User: The target is bacterial methylglyoxal synthase, possibly just one domain of it: MLRIAMIAHDGKKADLVSFLLHNKELFKSSQLIATATTGSFLEKAGFKVTKVLSGPSGGDAQIGAKVANGEVDFVFFFRDPLGKHPHEPDVQMLMRLCDVHNIPLATNPASAEYLLKGMIADEHTDI

The starting design is a minibinder of 63 residues: MDAEFYEEVIEYFYRMDARGASREDIIERAELILAVVRDNPEDEVDAEVARRLEAVIREFEAR

The two are predicted to dock like this:
Amino acid sequence: MLRIAMIAHDGKKADLVSFLLHNKELFKSSQLIATATTGSFLEKAGFKVTKVLSGPSGGDAQIGAKVANGEVDFVFFFRDPLGKHPHEPDVQMLMRLCDVHNIPLATNPASAEYLLKGMIADEHTDI
Amino acid sequence: MDAEFYEEVIEYFYRMDARGASREDIIERAELILAVVRDNPEDEVDAEVARRLEAVIREFEAR
Repeated sequence: MLRIAMIAHDGKKADLVSFLLHNKELFKSSQLIATATTGSFLEKAGFKVTKVLSGPSGGDAQIGAKVANGEVDFVFFFRDPLGKHPHEPDVQMLMRLCDVHNIPLATNPASAEYLLKGMIADEHTDI
Repeated sequence: MDAEFYEEVIEYFYRMDARGASREDIIERAELILAVVRDNPEDEVDAEVARRLEAVIREFEAR
């Protein structure tokens, strides 16, 4: 079972949710880890979700801790690259943790799709 | 359900349109979200969002 962390900032929650719904069959064996609002919607949509706090309440830090503890297989982190950066230290911390622990990170839907398909293929151990 | 999240969702479809997405793609994505909200209504925010999503779908169908 793949464990996939989901973070969306700066108006990108809809992009993330739309991507997940469009590709729902690719996630049927996955456990999602998501912030409270996004996670509640995804549970309603039938995904298996572990919810953390909202982003403003520390949810990003909780996801970072899960990455550091080896509880996450990869991370989808969508944000507006031109937007204001009120949480920039927390964002940089999460990206650094993914680098330190060699966790795949996708920052847009196109990258997330390739990573997800690649991880599913690796689970079958065939190339 | 968080009304601010749903405002973001409604705006997303018009952003897709502005970026040149086909009306069929927009309708498909709106219908996916509508199904989630309609099938599991929890409060008046969910009901209002369902009505707004239906209106978005009708608008793009009429184009």

How does it sit on the target?

Model: Its first two helices lie against a mostly helical patch. On binder helix 1, F5 nestles among target K13, V17, T37 and F41, while V9 and Y12 cover target A14. On helix 2, R29 and L32 meet target H22, and V36 rests against target L21, F41, K44 and A45. The following loop makes polar contacts with target K44. These structures, and whether a change strengthens, weakens or maintains binding, are computed rather than measured.

User: What happens with F to I at position 5?

Model: Predicted affinity falls sharply. The F5 ring lies against target V17, T37, F41 and K13, whereas the isoleucine design cannot be placed reliably. A smaller, branched side chain probably cannot fill the space that the flat ring occupies.

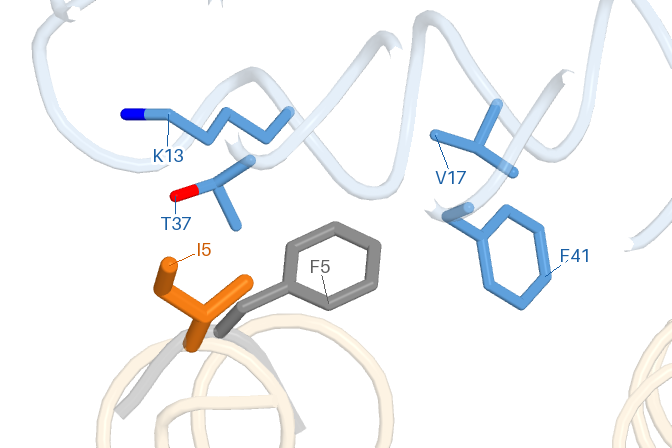
F to I at position 5, overlaid on the earlier pose, with the old side chain gray, the new one orange, and target K13, V17, T37 and F41 blue. Only one of the repeated predictions is pictured each time, with dashes for its possible hydrogen bonds; the text goes by what most predictions agree on, which may be fewer bonds.

User: And D to N at position 39?

Model: This replacement is predicted to improve binding, and the design becomes the running best. It removes a negative charge from the end of helix 2. Neither side chain has a lasting contact with the target, so the contacts do not explain the gain.

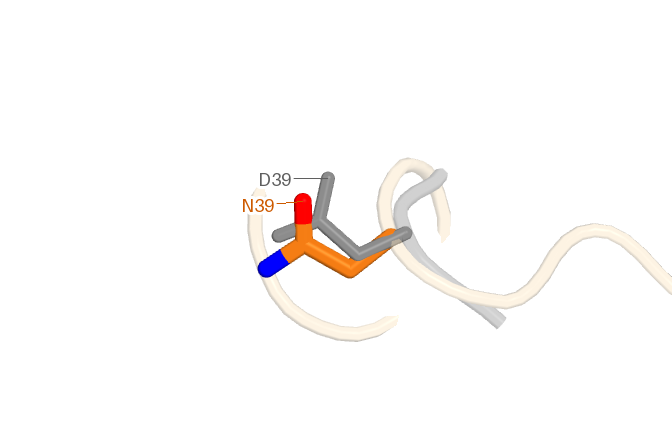
D to N at position 39, with no target residue near enough to draw.

User: What about R to K at position 29?

Model: Predicted affinity falls, so R29 stays. Arginine hydrogen-bonds to the side chain and backbone of target S18 and leans on H22. Lysine touches S18 and forms a salt bridge with target D15, but gives up those hydrogen bonds and H22, while contacts along helix 1 shift. Positive charge alone seems insufficient here.

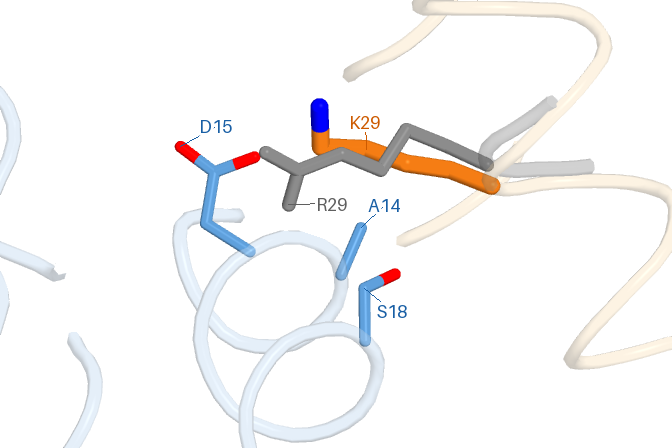
R to K at position 29, with the old binder overlaid on the new pose beside target A14, D15 and S18.

User: How about Y to F at position 6 together with R to D at position 15?

Model: The pair is predicted to impair binding severely and is not kept. In the running best, Y6 touches target F41, while R15, also on helix 1, forms a salt bridge with target D15 and a hydrogen bond to the G11 backbone, close to the positive K12. The new design has no dependable placement, and the loss of a hydroxyl cannot be separated from the charge reversal.

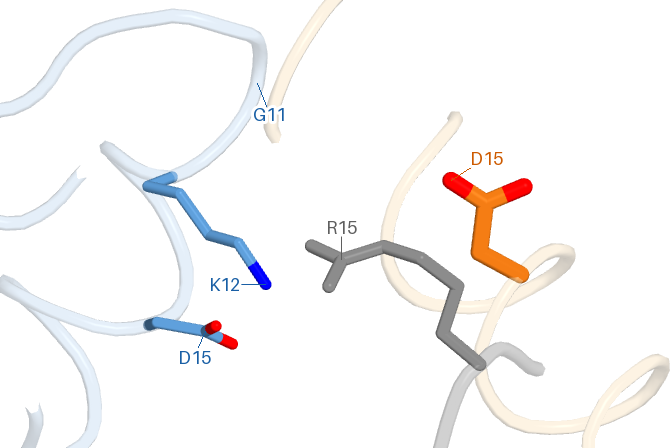
R to D at position 15, with target G11, K12 and D15.

User: What does R to N at position 29 do?

Model: Predicted affinity falls steeply. Asparagine still hydrogen-bonds to target S18, but loses the bond to its backbone and the contact with H22. It is probably too short to span that stretch as arginine does.

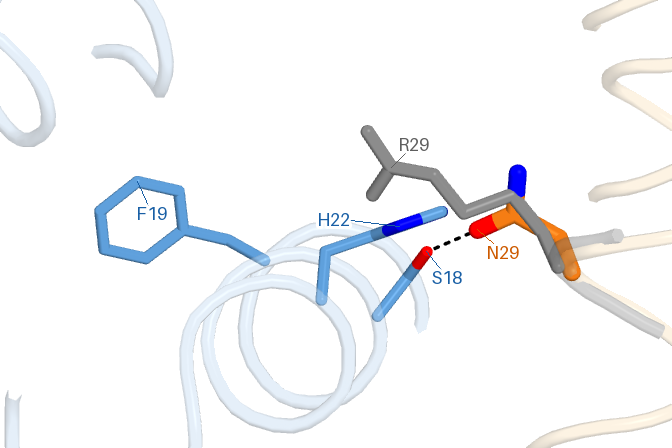
R to N at position 29, with target S18, F19 and H22.

User: And L to E at position 32?

Model: Predicted affinity rises, and E32 joins N39 in the running best. Leucine on helix 2 rests against target L21 and H22. Glutamate lets go of L21, but stays against H22 and adds a hydrogen bond to it, suggesting that the histidine favors a polar partner.

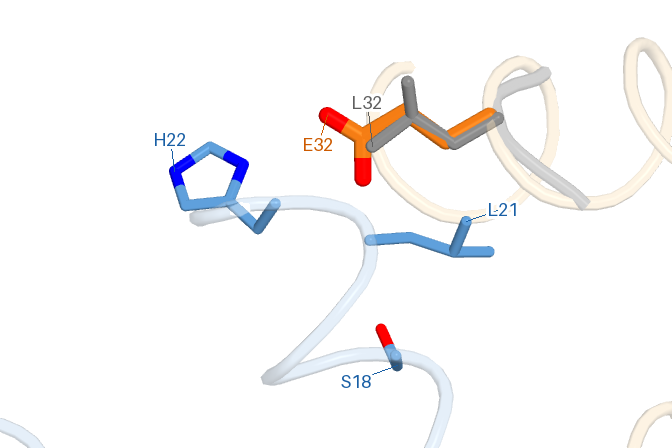
L to E at position 32, with target S18, L21 and H22.

User: What about M to I at position 1 with V to A at position 9?

Model: Together they bring a large fall in predicted affinity, and neither is kept. M1, at the binder's tip, reaches target S40, F41 and K44, while isoleucine reaches only K44. On helix 1, alanine merely grazes target A14, which valine covers. Lost nonpolar contact is a plausible cause, though either replacement could be responsible.

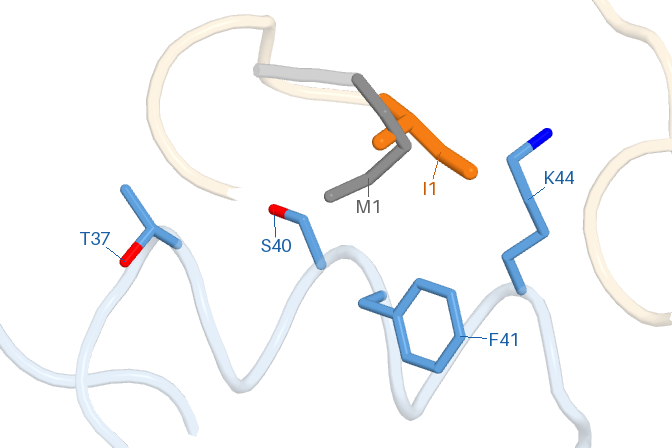
M to I at position 1, with target T37, S40, F41 and K44.

User: How does Y to L at position 12 fare with P to I at position 41?

Model: This design is predicted to improve binding, so both replacements pass into the running best. Leucine keeps tyrosine's contacts with target A14 and D15 but no longer touches or hydrogen-bonds to S18. Binder position 41, in a loop, has no persistent target contact before or after. Elsewhere, V37 gains contact with target F41 as Y6 draws away, and target K44 loses its bonds to binder D46 and the N40 backbone. The binder may settle differently, but neither replacement can be credited alone.

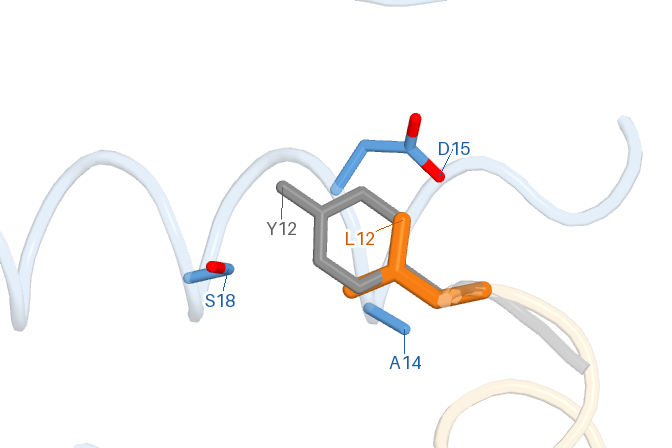
Y to L at position 12, with target A14, D15 and S18.

User: And F to D at position 5 with R to K at position 15?

Model: Predicted affinity falls far below that of the running best. No trustworthy bound arrangement emerges, so it is unclear whether lysine could keep the salt bridge to target D15. Putting a charge where the ring meets target V17 and F41 is probably costly, consistent with the isoleucine result at position 5, although this pair does not isolate it.

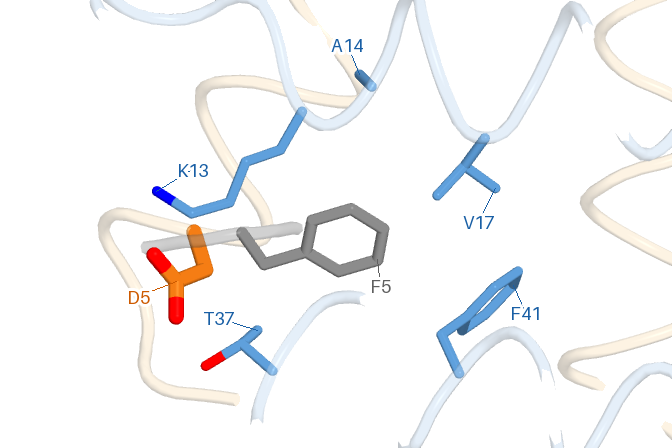
F to D at position 5, overlaid on the earlier pose, with target K13, A14, V17, T37 and F41.

User: What about R to E at position 15?

Model: Predicted affinity is essentially unchanged, and R15 stays. Arginine pairs with target D15 but sits near the like charge of K12. Glutamate sheds both interactions and instead sits near the like charge of D15. With both charges on this patch, attraction and repulsion may roughly offset each other.

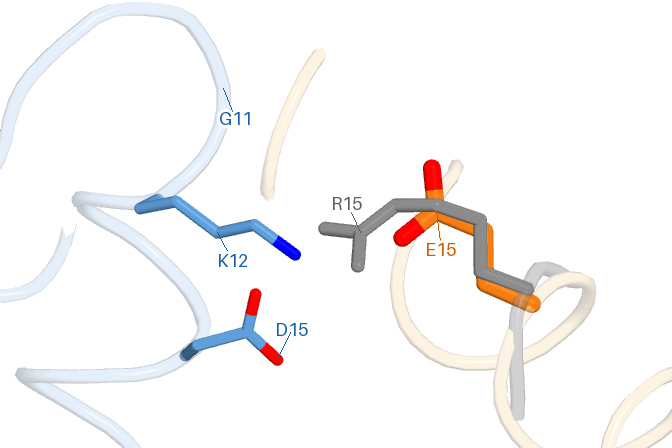
R to E at position 15, with target G11, K12 and D15.

User: What does Y to F at position 6 do on its own?

Model: It is predicted to impair binding. Tyrosine now only brushes target F41, and phenylalanine has no stable target contact, so direct contacts explain little. Among other shifts, M1 and E42 lose their hold on target K44, hinting that the hydroxyl helps position the binder indirectly.

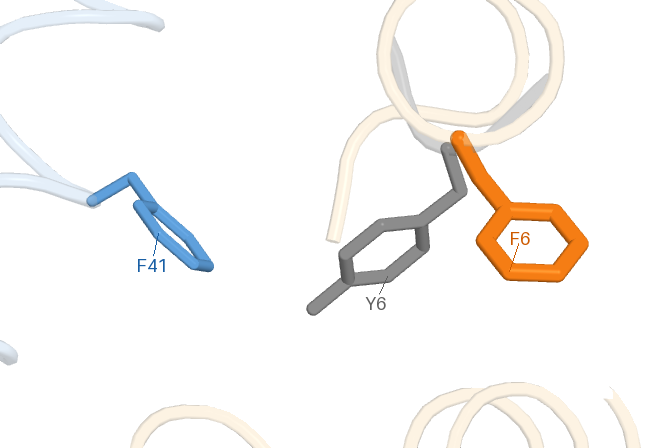
Y to F at position 6, with target F41.

User: And E to R at position 32?

Model: Predicted affinity falls, so E32 remains. Arginine lies against target L21 and H22 and hydrogen-bonds to the L21 backbone, but lacks glutamate's bond to H22. Binder E28 picks up a bond to that histidine, while M1 loses target K44. A hydrogen-bond acceptor at position 32 itself seems to suit H22 better.

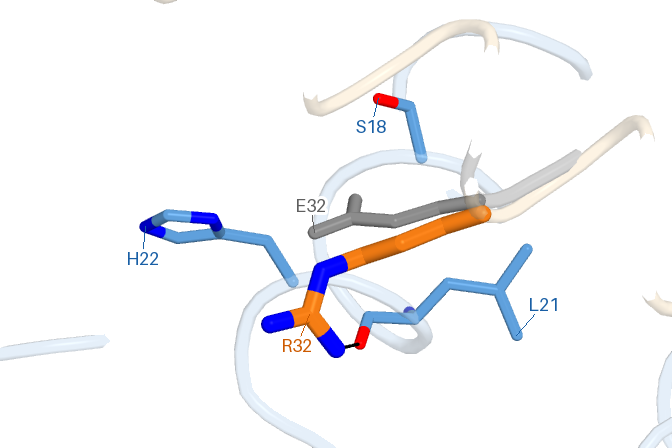
E to R at position 32, with target S18, L21 and H22.

User: How about L to I at position 12?

Model: The replacement is predicted to impair binding greatly. Leucine touches target A14 and D15, whereas isoleucine keeps only A14. The two are equal in size and similarly nonpolar, so shape is the likely cause: isoleucine branches closer to the backbone.

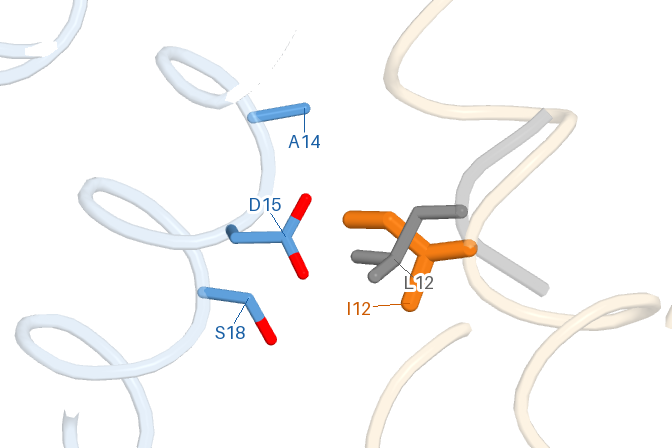
L to I at position 12, with target A14, D15 and S18.

User: What happens with R to L at position 29?

Model: There is a steep fall in predicted affinity. Leucine touches target S18 but cannot hydrogen-bond to it, and both this position and E32 lose target H22. New contacts from Y6 and I33 to target F41 do not compensate. R29 may also help hold E32 against the histidine.

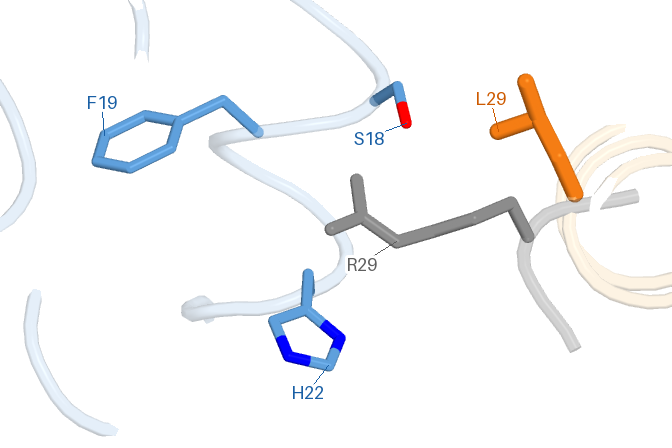
R to L at position 29, with target S18, F19 and H22.

User: And R to L at position 29 combined with E to S at position 32?

Model: Predicted affinity falls heavily against the running best. The side chains that hydrogen-bond to target S18 and H22 are both replaced, and how the binder would sit becomes uncertain. Since L29 is already very damaging alone, serine's share is unknown.

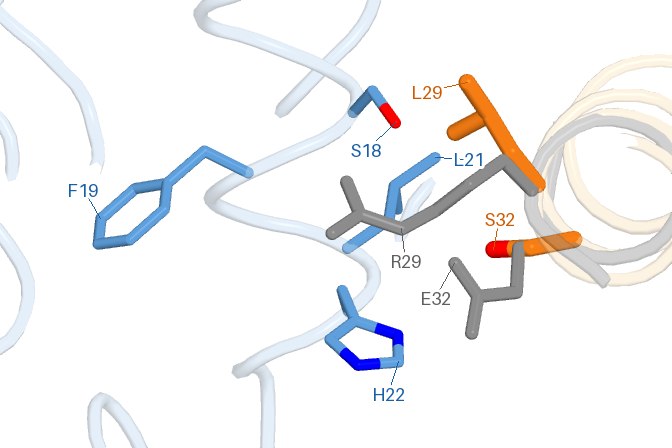
R to L at position 29 and E to S at position 32, overlaid on the earlier pose, with target S18, F19, L21 and H22.

User: What does R to N at position 29 do in the current running best?

Model: It is again predicted to impair binding, though less drastically than in the earlier design. Arginine hydrogen-bonds to target S18 and rests on H22, while asparagine only skims them. Insufficient reach remains the likely reason.

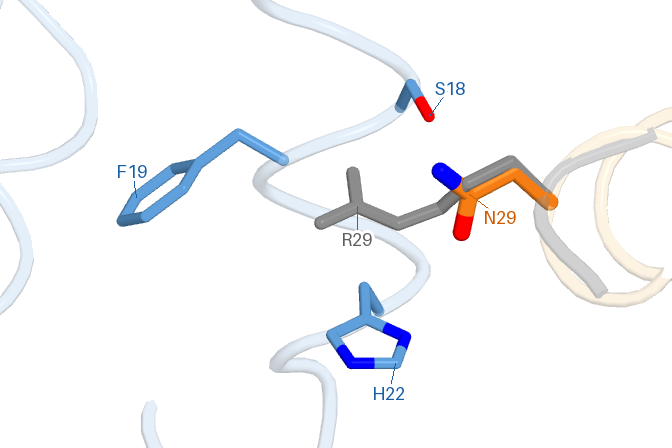
R to N at position 29, beside target S18, F19 and H22.

User: Which design is best overall?

Model: It is the one carrying Y to L at position 12, L to E at position 32, D to N at position 39 and P to I at position 41. Its predicted affinity is far above the starting design's, and its interface is modelled with confidence.

Its sequence is: MDAEFYEEVIELFYRMDARGASREDIIERAEEILAVVRNNIEDEVDAEVARRLEAVIREFEAR

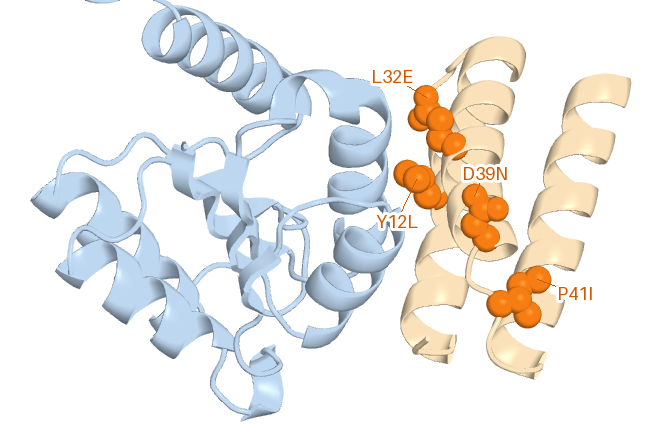
The whole final complex, with the target pale blue, the binder pale orange and the side chains that differ from the start as orange spheres.

User: What does this target want from a binder?

Model: The predictions favor well-fitted nonpolar side chains on helix 1: an aromatic ring at position 5 against target V17 and F41, and leucine at position 12 over target A14 and D15. On helix 2, they favor a long hydrogen-bond donor, arginine, at position 29 to span target S18 and H22, and an acceptor, glutamate, at position 32 for H22. Binder I33, V36 and V37 cover target L21 and F41 between them, and N40 and E42 engage target K44, though no replacement tests these.

The predictions also favor keeping Y6 and, judged only as a pair, M1 and V9. Position 15 accepts arginine or glutamate, while N39 and I41 are carried along without a clear contact role. They argue against losing the ring at position 5, isoleucine at position 12, shorter side chains at position 29 even when positively charged, and arginine at position 32.